# Nanobody replacements against a Lactococcus lactis RepB domain protein

The target is the Lactococcus lactis RepB C-terminal domain-containing protein.

Target sequence: MKSKYTTLLLENMLLSPFEMQDTKIMAGLQVHVYPLYDELKELRGLNSVKDHLSYVASRREEYSEHNIARYLKKAIEQYLPTVKRQDLNHE

Starting nanobody, numbered sequentially rather than by an antibody scheme: QLQLVESGGGLVQAGGSMRLSCAASGSGPVENWGWHRQAPGKQRELVAAIVGDRITYDDSVKGRFTISRDNTKNTVYLQMNSLKVEDTAVYYCARANYTENAKIYWGQGTQVTVSS

This is the structural model for those sequences.
């Protein structure tokens, strides 16, 4: 389960080693989260992924959701449409 | 070598309470503890964790279980209230070290059996 995003999640303290030992949490990341960050990476590059993960980490305490896969899914689902609108509304 | 020793498991009726303890030997103060469980035929699952100041719970135990630690005793606890038959499992305490490639150190496990 060591994808490039998993390493970034660990570095940002969004994912703990304890969560890595839970197959449901990791499946949630792999199936529902990582593909959305792949989309962000294609639109804006890897630095935008890193920036969004850092932002999400800084605001983690504002959310009551304990499941990191659901938390990240919601966060990127809220952000990605704004990126697409900005690209369409160039200028 | 780091050793983790669980205690407090056993048999309890549904609706009851139980407190698990896990003490670490051979290490200094730690911030990062986890409780996992494994029911027969299932994968090991995270129940609760303390990482730094952040506490997380699995949805199935949130509101019923409380993780806590005592850094002066190198001990983590799991207070389990309103126990259900589906909480039956071997419970493992764990410690993690991010600097060793996210290595997990496991206890031997303690059986918790919830009867109806």
């Amino acid at each position: 389960m060591k994808s490039k995003y998993t390493t970034l999640l660990l570095e940002n303290m969004l994912l703990s080693p304890f969560e890595m030992q839970d197959t449901k949490i990791m499946a949630g990341l792999q199936v529902h989260v990582y593909p959305l960050y792949d989309e962000l990476k294609e639109l804006r590059g890897l630095n935008s992924v890193k920036d969004h993960l850092s932002y999400v980490a800084s605001r983690r305490e504002e959310y009551s959701e304990h499941n990191i896969a659901r938390y990240l899914k919601k966060a990127i689902e809220q952000y990605l449409p704004t990126v697409k609108r900005q690209d369409l509304n160039h200028e | 070598q780091l050793q983790l020793v669980e205690s407090g498991g056993g048999l309890v009726q549904a609706g009851g309470s139980m407190r698990l303890s896990c003490a670490a030997s051979g290490s200094g103060p730690v911030e990062n503890w986890g409780w996992h469980r494994q029911a027969p035929g299932k994968q090991r699952e995270l129940v609760a964790a303390i990482v730094g100041d952040r506490i997380t719970y699995d949805d199935s135990v949130k509101g019923r279980f409380t993780i806590s630690r005592d850094n002066t005793k190198n001990t983590v606890y799991l207070q389990m209230n309103s126990l259900k038959v589906e909480d039956t499992a071997v419970y493992y305490c764990a410690r993690a070290n991010y600097t060793e490639n996210a290595k997990i150190y496991w206890g031997q496990g303690t059986q918790v059996t919830v009867s109806s």

The structures and binding effects below may be plausible, but all are computed rather than measured.

## 1. Asn32Ser and Val51Leu

Engineered into the starting design, our first baseline, Asn32Ser and Val51Leu are predicted to loosen binding greatly. Asn32 in CDR1 and Val51 in CDR2 both rest against target Phe18, and the variant has no reliable pose. Shrinking one neighbour of that ring while enlarging another may spoil the fit.

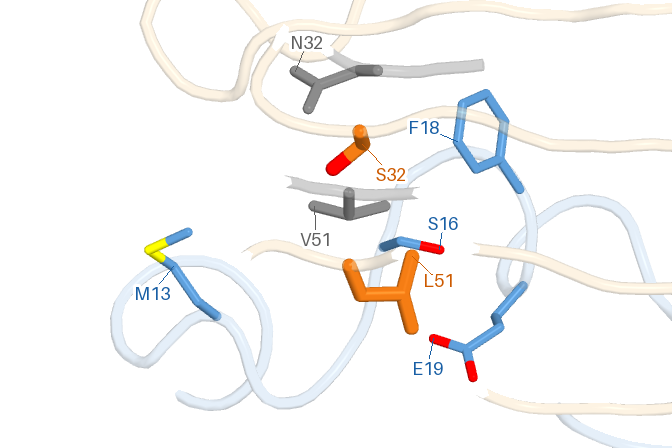
Val51Leu and Asn32Ser, with old side chains gray, new ones orange, and target Met13, Ser16, Phe18 and Glu19 blue. These views use one predicted model apiece and draw its polar contacts as dashes; only those that persist from model to model count as bonds in the text.

## 2. Ala96Lys

Predicted consequence of Ala96Lys: much weaker binding. Ala96 in CDR3 tucks against target Pro17 and Phe18, whereas lysine yields no convincing complex. A long, charged side chain probably cannot fit this nonpolar spot.

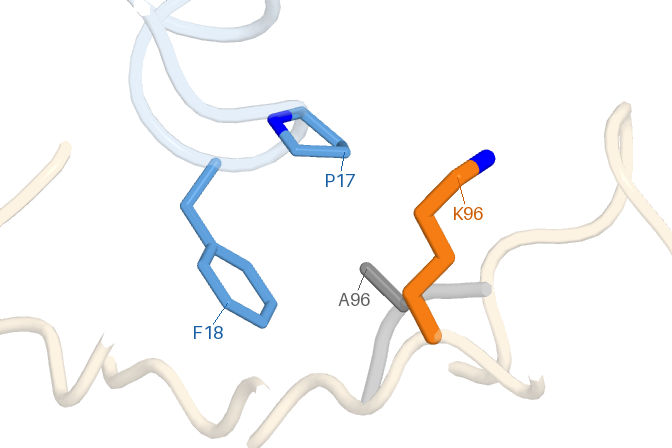
Ala96Lys laid onto the baseline pose, beside target Pro17 and Phe18.

## 3. Tyr57His

The Tyr57His variant is predicted to bind less avidly than the baseline. Tyr57 in CDR2 lies against target His66 and hydrogen-bonds to it through its own backbone. Histidine only grazes His66, which may explain the decline.

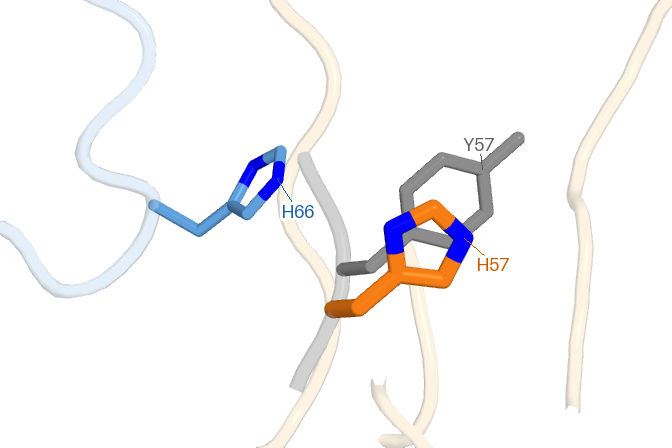
Tyr57His beside target His66.

## 4. Arg54Ser and Ala102Trp

The binder bearing Arg54Ser and Ala102Trp is expected to stick far worse than the baseline. Arg54 in CDR2 leans on target Arg60 despite their like charges, while serine finds no lasting partner. In CDR3, tryptophan keeps alanine's contact with target Pro17, but binder Tyr57, Ala96 and Tyr98 each lose some packing. Either replacement could be responsible.

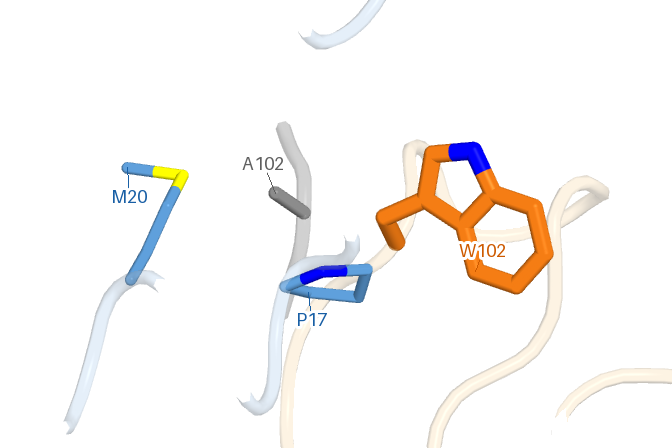
Ala102Trp with target Pro17 and Met20.

## 5. Arg54Ile and Ala94Val

Built into the baseline, Arg54Ile and Ala94Val sharply loosen predicted binding. Their original contacts, with target Arg60 and Phe18 respectively, give way to an uncertain pose. A branched valine in CDR3 might crowd Phe18, but that cannot be separated from losing the arginine.

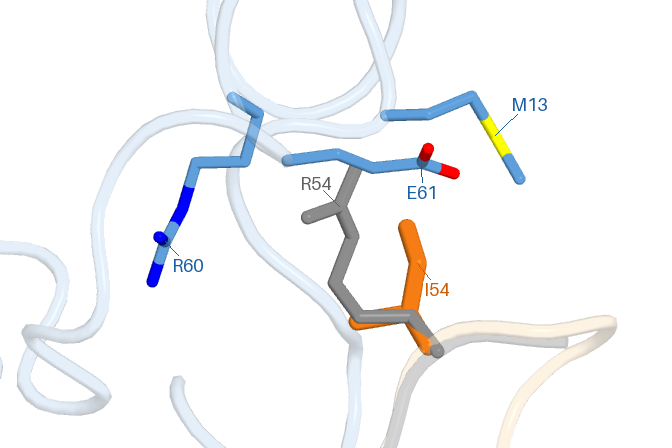
Arg54Ile laid onto the baseline pose, near target Met13, Arg60 and Glu61.

## 6. Glu100Arg

Computed consequence of Glu100Arg: weakened binding. Neither side chain at this CDR3 position touches the target consistently. Elsewhere, binder Arg54 gains a salt bridge to target Glu19, and binder Tyr57 stops packing against target His66. The contacts offer no clear explanation.

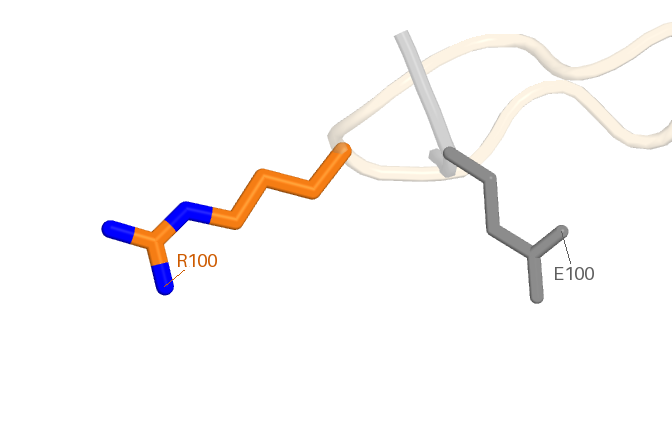
Glu100Arg, with the baseline laid onto the new pose and no target residue close enough to draw.

## 7. Tyr57Thr and Tyr98Asn

The variant with Tyr57Thr and Tyr98Asn is predicted to bind more avidly, and it becomes the baseline. Thr57 still touches and hydrogen-bonds to target His66. In CDR3, Tyr98 lies across target Met13, Ser16 and Pro17; asparagine keeps the Met13 contact and adds hydrogen bonds to the target backbone at Leu10 and Leu15. A short amide suits exposed backbone, though neither replacement can take sole credit.

The wider interface also changes. Binder Val51 now meets target Met13 and Ser16. Binder Arg54 bonds to the target's Met13 backbone, pairs with Glu19, and lies against Leu14, Tyr63 and Ile68. In exchange, binder framework residues His36, Glu45 and Leu46 lose polar contacts.

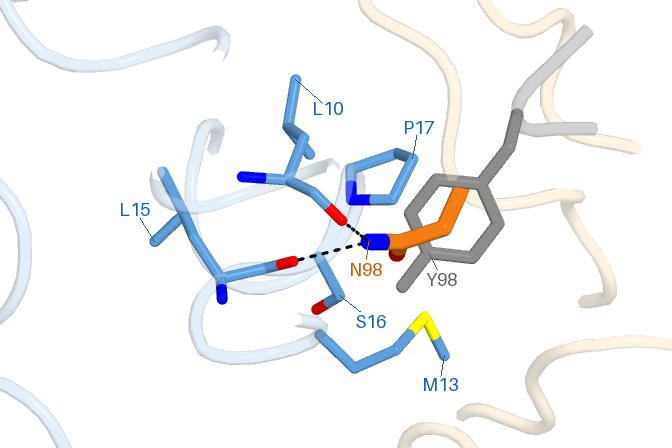
Tyr98Asn with target Leu10, Met13, Leu15, Ser16 and Pro17.

## 8. Arg54Ser and Asn98Tyr

The binder bearing Arg54Ser and Asn98Tyr is modelled to stick far worse than the new baseline, with no dependable pose. Both residues being replaced hydrogen-bond to the target backbone between Leu10 and Leu15, so the variant plausibly removes two anchors together.

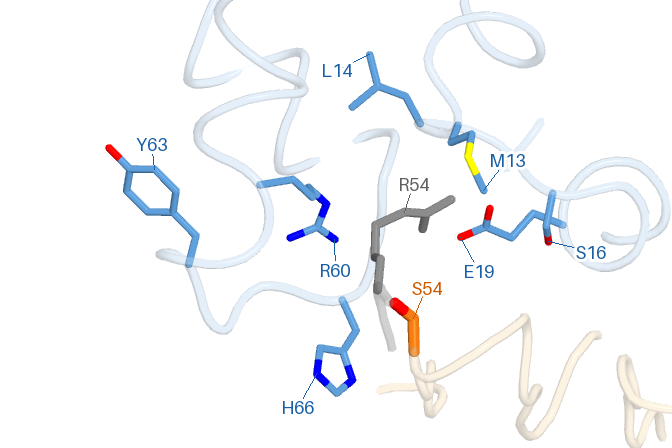
Arg54Ser among target residues including Met13, Leu14, Glu19 and Tyr63.

## 9. Arg54Lys

Introduced into the baseline, Arg54Lys is predicted to loosen binding severely. Lysine gives up arginine's backbone bond, salt bridge and packing, and merely brushes target Ala57 and Arg60. Binder Thr56 and Thr57 also lose their hydrogen bonds to target His66. Positive charge alone seems insufficient: the site probably needs arginine's flat guanidinium group, which donates hydrogen bonds in several directions.

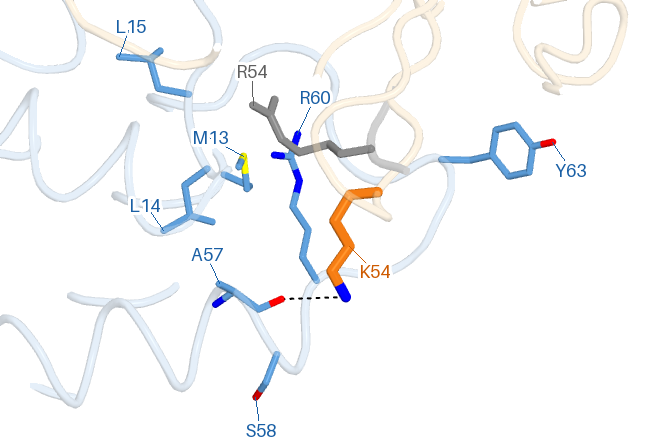
Arg54Lys among target residues including Met13, Leu14, Ala57 and Arg60.

## 10. Thr56Ser

Predicted consequence of Thr56Ser: strengthened binding, so it joins Tyr57Thr and Tyr98Asn in the baseline. Thr56 in CDR2 presses against target Glu19 and bonds to the backbone of target His66. Serine instead hydrogen-bonds to Glu19, perhaps because dropping the methyl group lets the hydroxyl turn toward the carboxylate. The gain comes despite binder Ile104 losing contact with target Gln21.

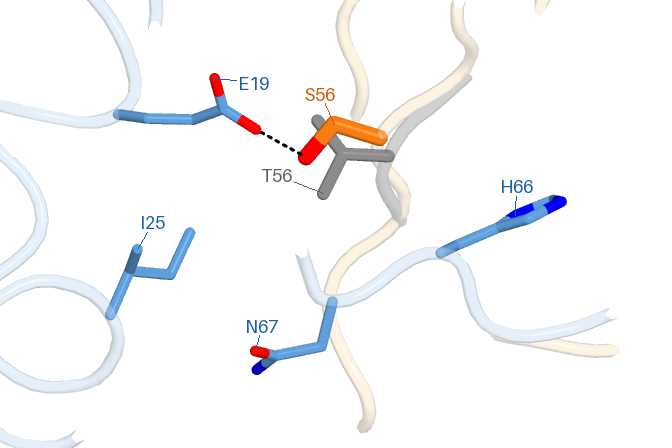
Thr56Ser with target Glu19, Ile25, His66 and Asn67.

## 11. Ala49Leu

The Ala49Leu variant is predicted to bind much less avidly than the baseline. Ala49 in CDR2 just reaches target Phe18, whereas leucine presses on target Glu19. Binder Ser56 switches its hydrogen bond from Glu19 to the target's His66 backbone, and binder Arg54 and Ile55 lose some packing. The extra bulk appears to disturb the polar arrangement around Glu19.

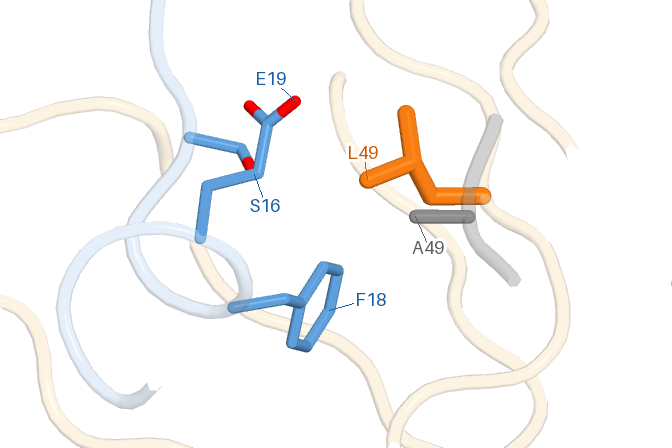
Ala49Leu with target Ser16, Phe18 and Glu19.

## 12. Ile55Val and Arg95Gly

The binder bearing Ile55Val and Arg95Gly is expected to stick far worse than the baseline. Valine loses isoleucine's contact with target His66, and its CDR2 neighbours Ser56 and Thr57 lose their hydrogen bonds to the target. Position 95 in CDR3 only skims target Phe18 either way. Shortening Ile55 may unseat CDR2, although glycine could also make CDR3 too flexible.

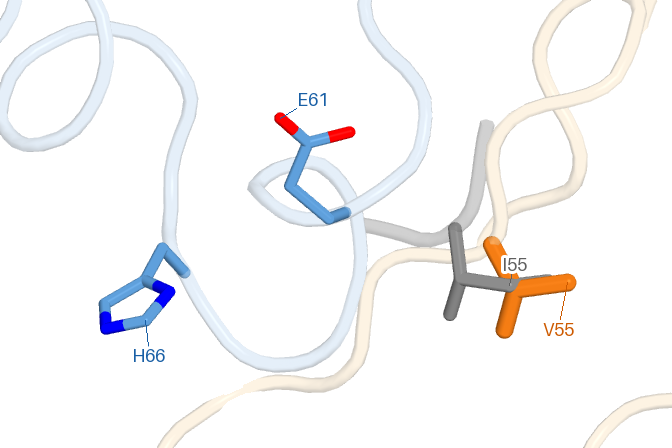
Ile55Val with target Glu61 and His66.

## 13. Arg54Ile and Ala96Ile

Engineered into the baseline, Arg54Ile and Ala96Ile greatly loosen computed binding and leave no trustworthy pose. Isoleucine cannot reproduce arginine's bonds to the target's Met13 and Leu14 backbone or its salt bridge to Glu19. At position 96 it may also crowd target Pro17 and Phe18.

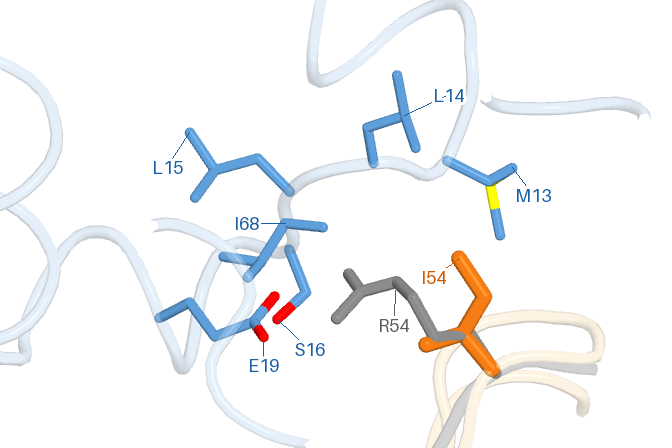
Arg54Ile laid onto the baseline pose, near target residues including Met13, Leu14, Glu19 and Ile68.

## 14. Ala96Thr and Asn97Thr

Expected consequence of Ala96Thr and Asn97Thr: roughly preserved binding, and the baseline stays unchanged. Thr96 sits against target Pro17 and Phe18 as alanine does, and position 97 remains at the fringe of Pro17. Although binder Arg54 and Ile104 each lose a contact, position 96 appears to tolerate a modest increase in size.

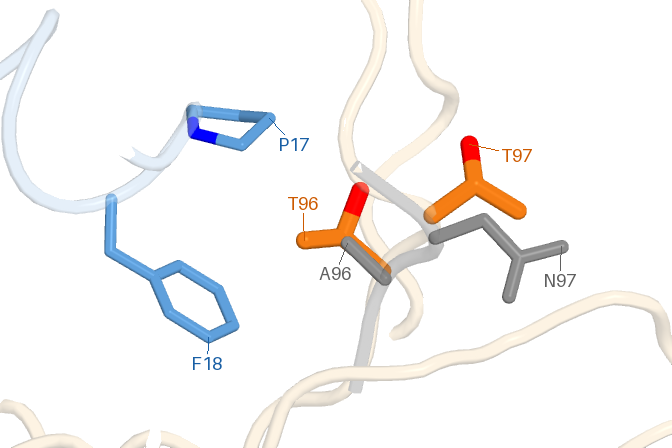
Ala96Thr and Asn97Thr beside target Pro17 and Phe18.

## 15. Asn98Asp

The Asn98Asp variant is predicted to bind far less avidly than the baseline. The hydrogen bonds to target Leu10 and Leu15 vanish, and aspartate only grazes target Pro17. The pose shifts, gaining framework hydrogen bonds while losing CDR2 contacts. Aspartate has nearly asparagine's shape but is charged and lacks its donor group, so it probably cannot engage the target's backbone carbonyls.

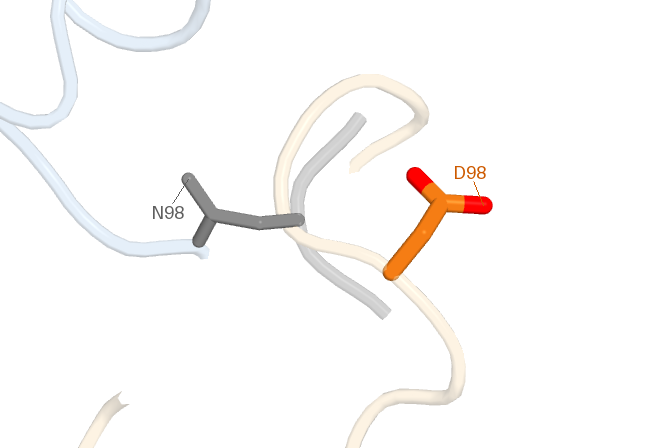
Asn98Asp, with the baseline laid onto the new pose and no target residue close enough to draw.

## 16. Ala102Trp

The binder bearing Ala102Trp is modelled to stick much worse than the baseline. Tryptophan retains the contact with target Pro17 and also reaches target Leu10. However, binder Glu100 loses a hydrogen bond to target Thr7, and binder Ile55 leaves target His66. Accommodating the large ring seems to cost more than its added packing provides.

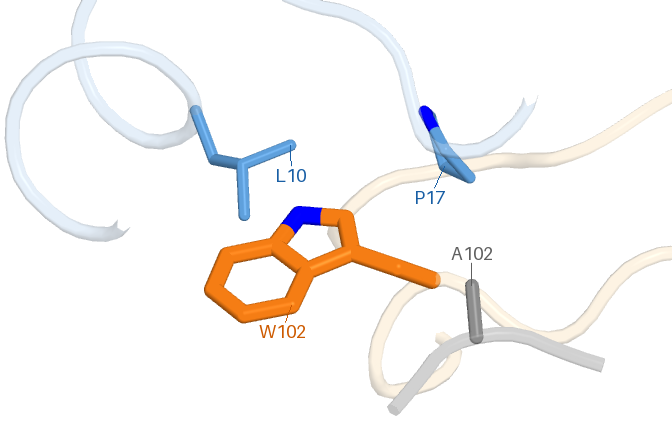
Ala102Trp with target Leu10 and Pro17.

## 17. Ala94Phe and Ala102Gln

Placed in the baseline, Ala94Phe and Ala102Gln are predicted to loosen binding drastically. The alanines fit against target Phe18 and Pro17 respectively, and the larger pair gives no credible complex. Crowding at either position is a reasonable guess.

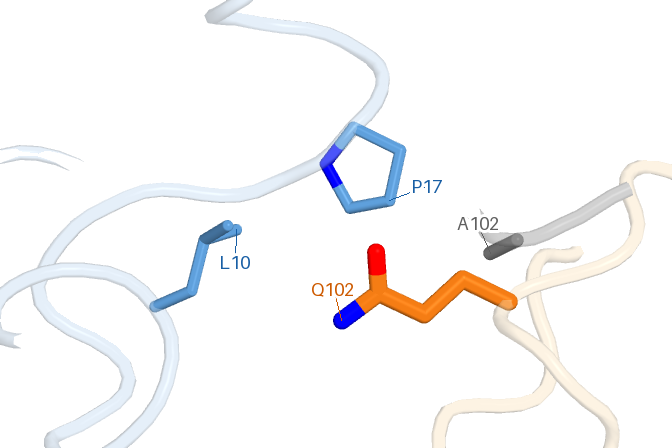
Ala102Gln laid onto the baseline pose, near target Leu10 and Pro17.

## What this target wants

The best design is variant 10, carrying Thr56Ser, Tyr57Thr and Tyr98Asn, and its predicted binding is far better than the starting nanobody's.

Final sequence: QLQLVESGGGLVQAGGSMRLSCAASGSGPVENWGWHRQAPGKQRELVAAIVGDRISTDDSVKGRFTISRDNTKNTVYLQMNSLKVEDTAVYYCARANNTENAKIYWGQGTQVTVSS

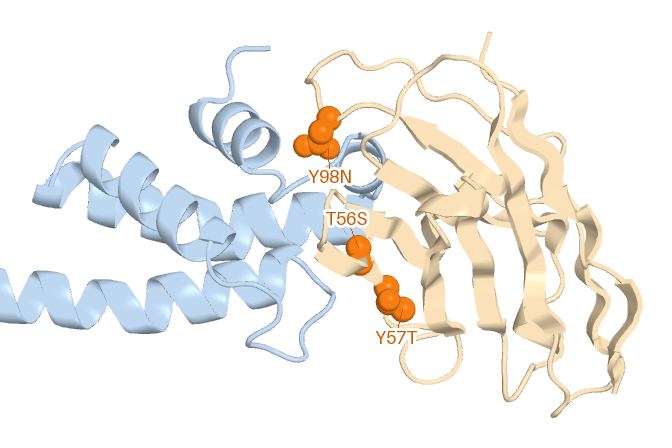
The final complex, with the target pale blue, the binder pale orange and the replaced side chains as orange spheres.

The predictions favor specific hydrogen-bond donors facing the target backbone from Leu10 to Leu15: asparagine at binder position 98, and arginine at 54, which also pairs with target Glu19. Their close relatives, aspartate and lysine, are poor substitutes.

In CDR2, they favor a small hydroxyl side chain, Ser56, facing target Glu19. Binder Ile55 and Thr57 hold target His66, although the evidence for these two comes from paired replacements.

Around target Pro17 and Phe18, they favor compact binder residues: alanine at 94, 96 and 102, with threonine apparently tolerated at 96. The case for position 94 also rests only on paired replacements. The predictions argue against leucine at 49, lysine at 96, tryptophan at 102 and, in the starting design, arginine at 100. Added bulk can make a new local contact while disrupting seemingly more valuable ones elsewhere.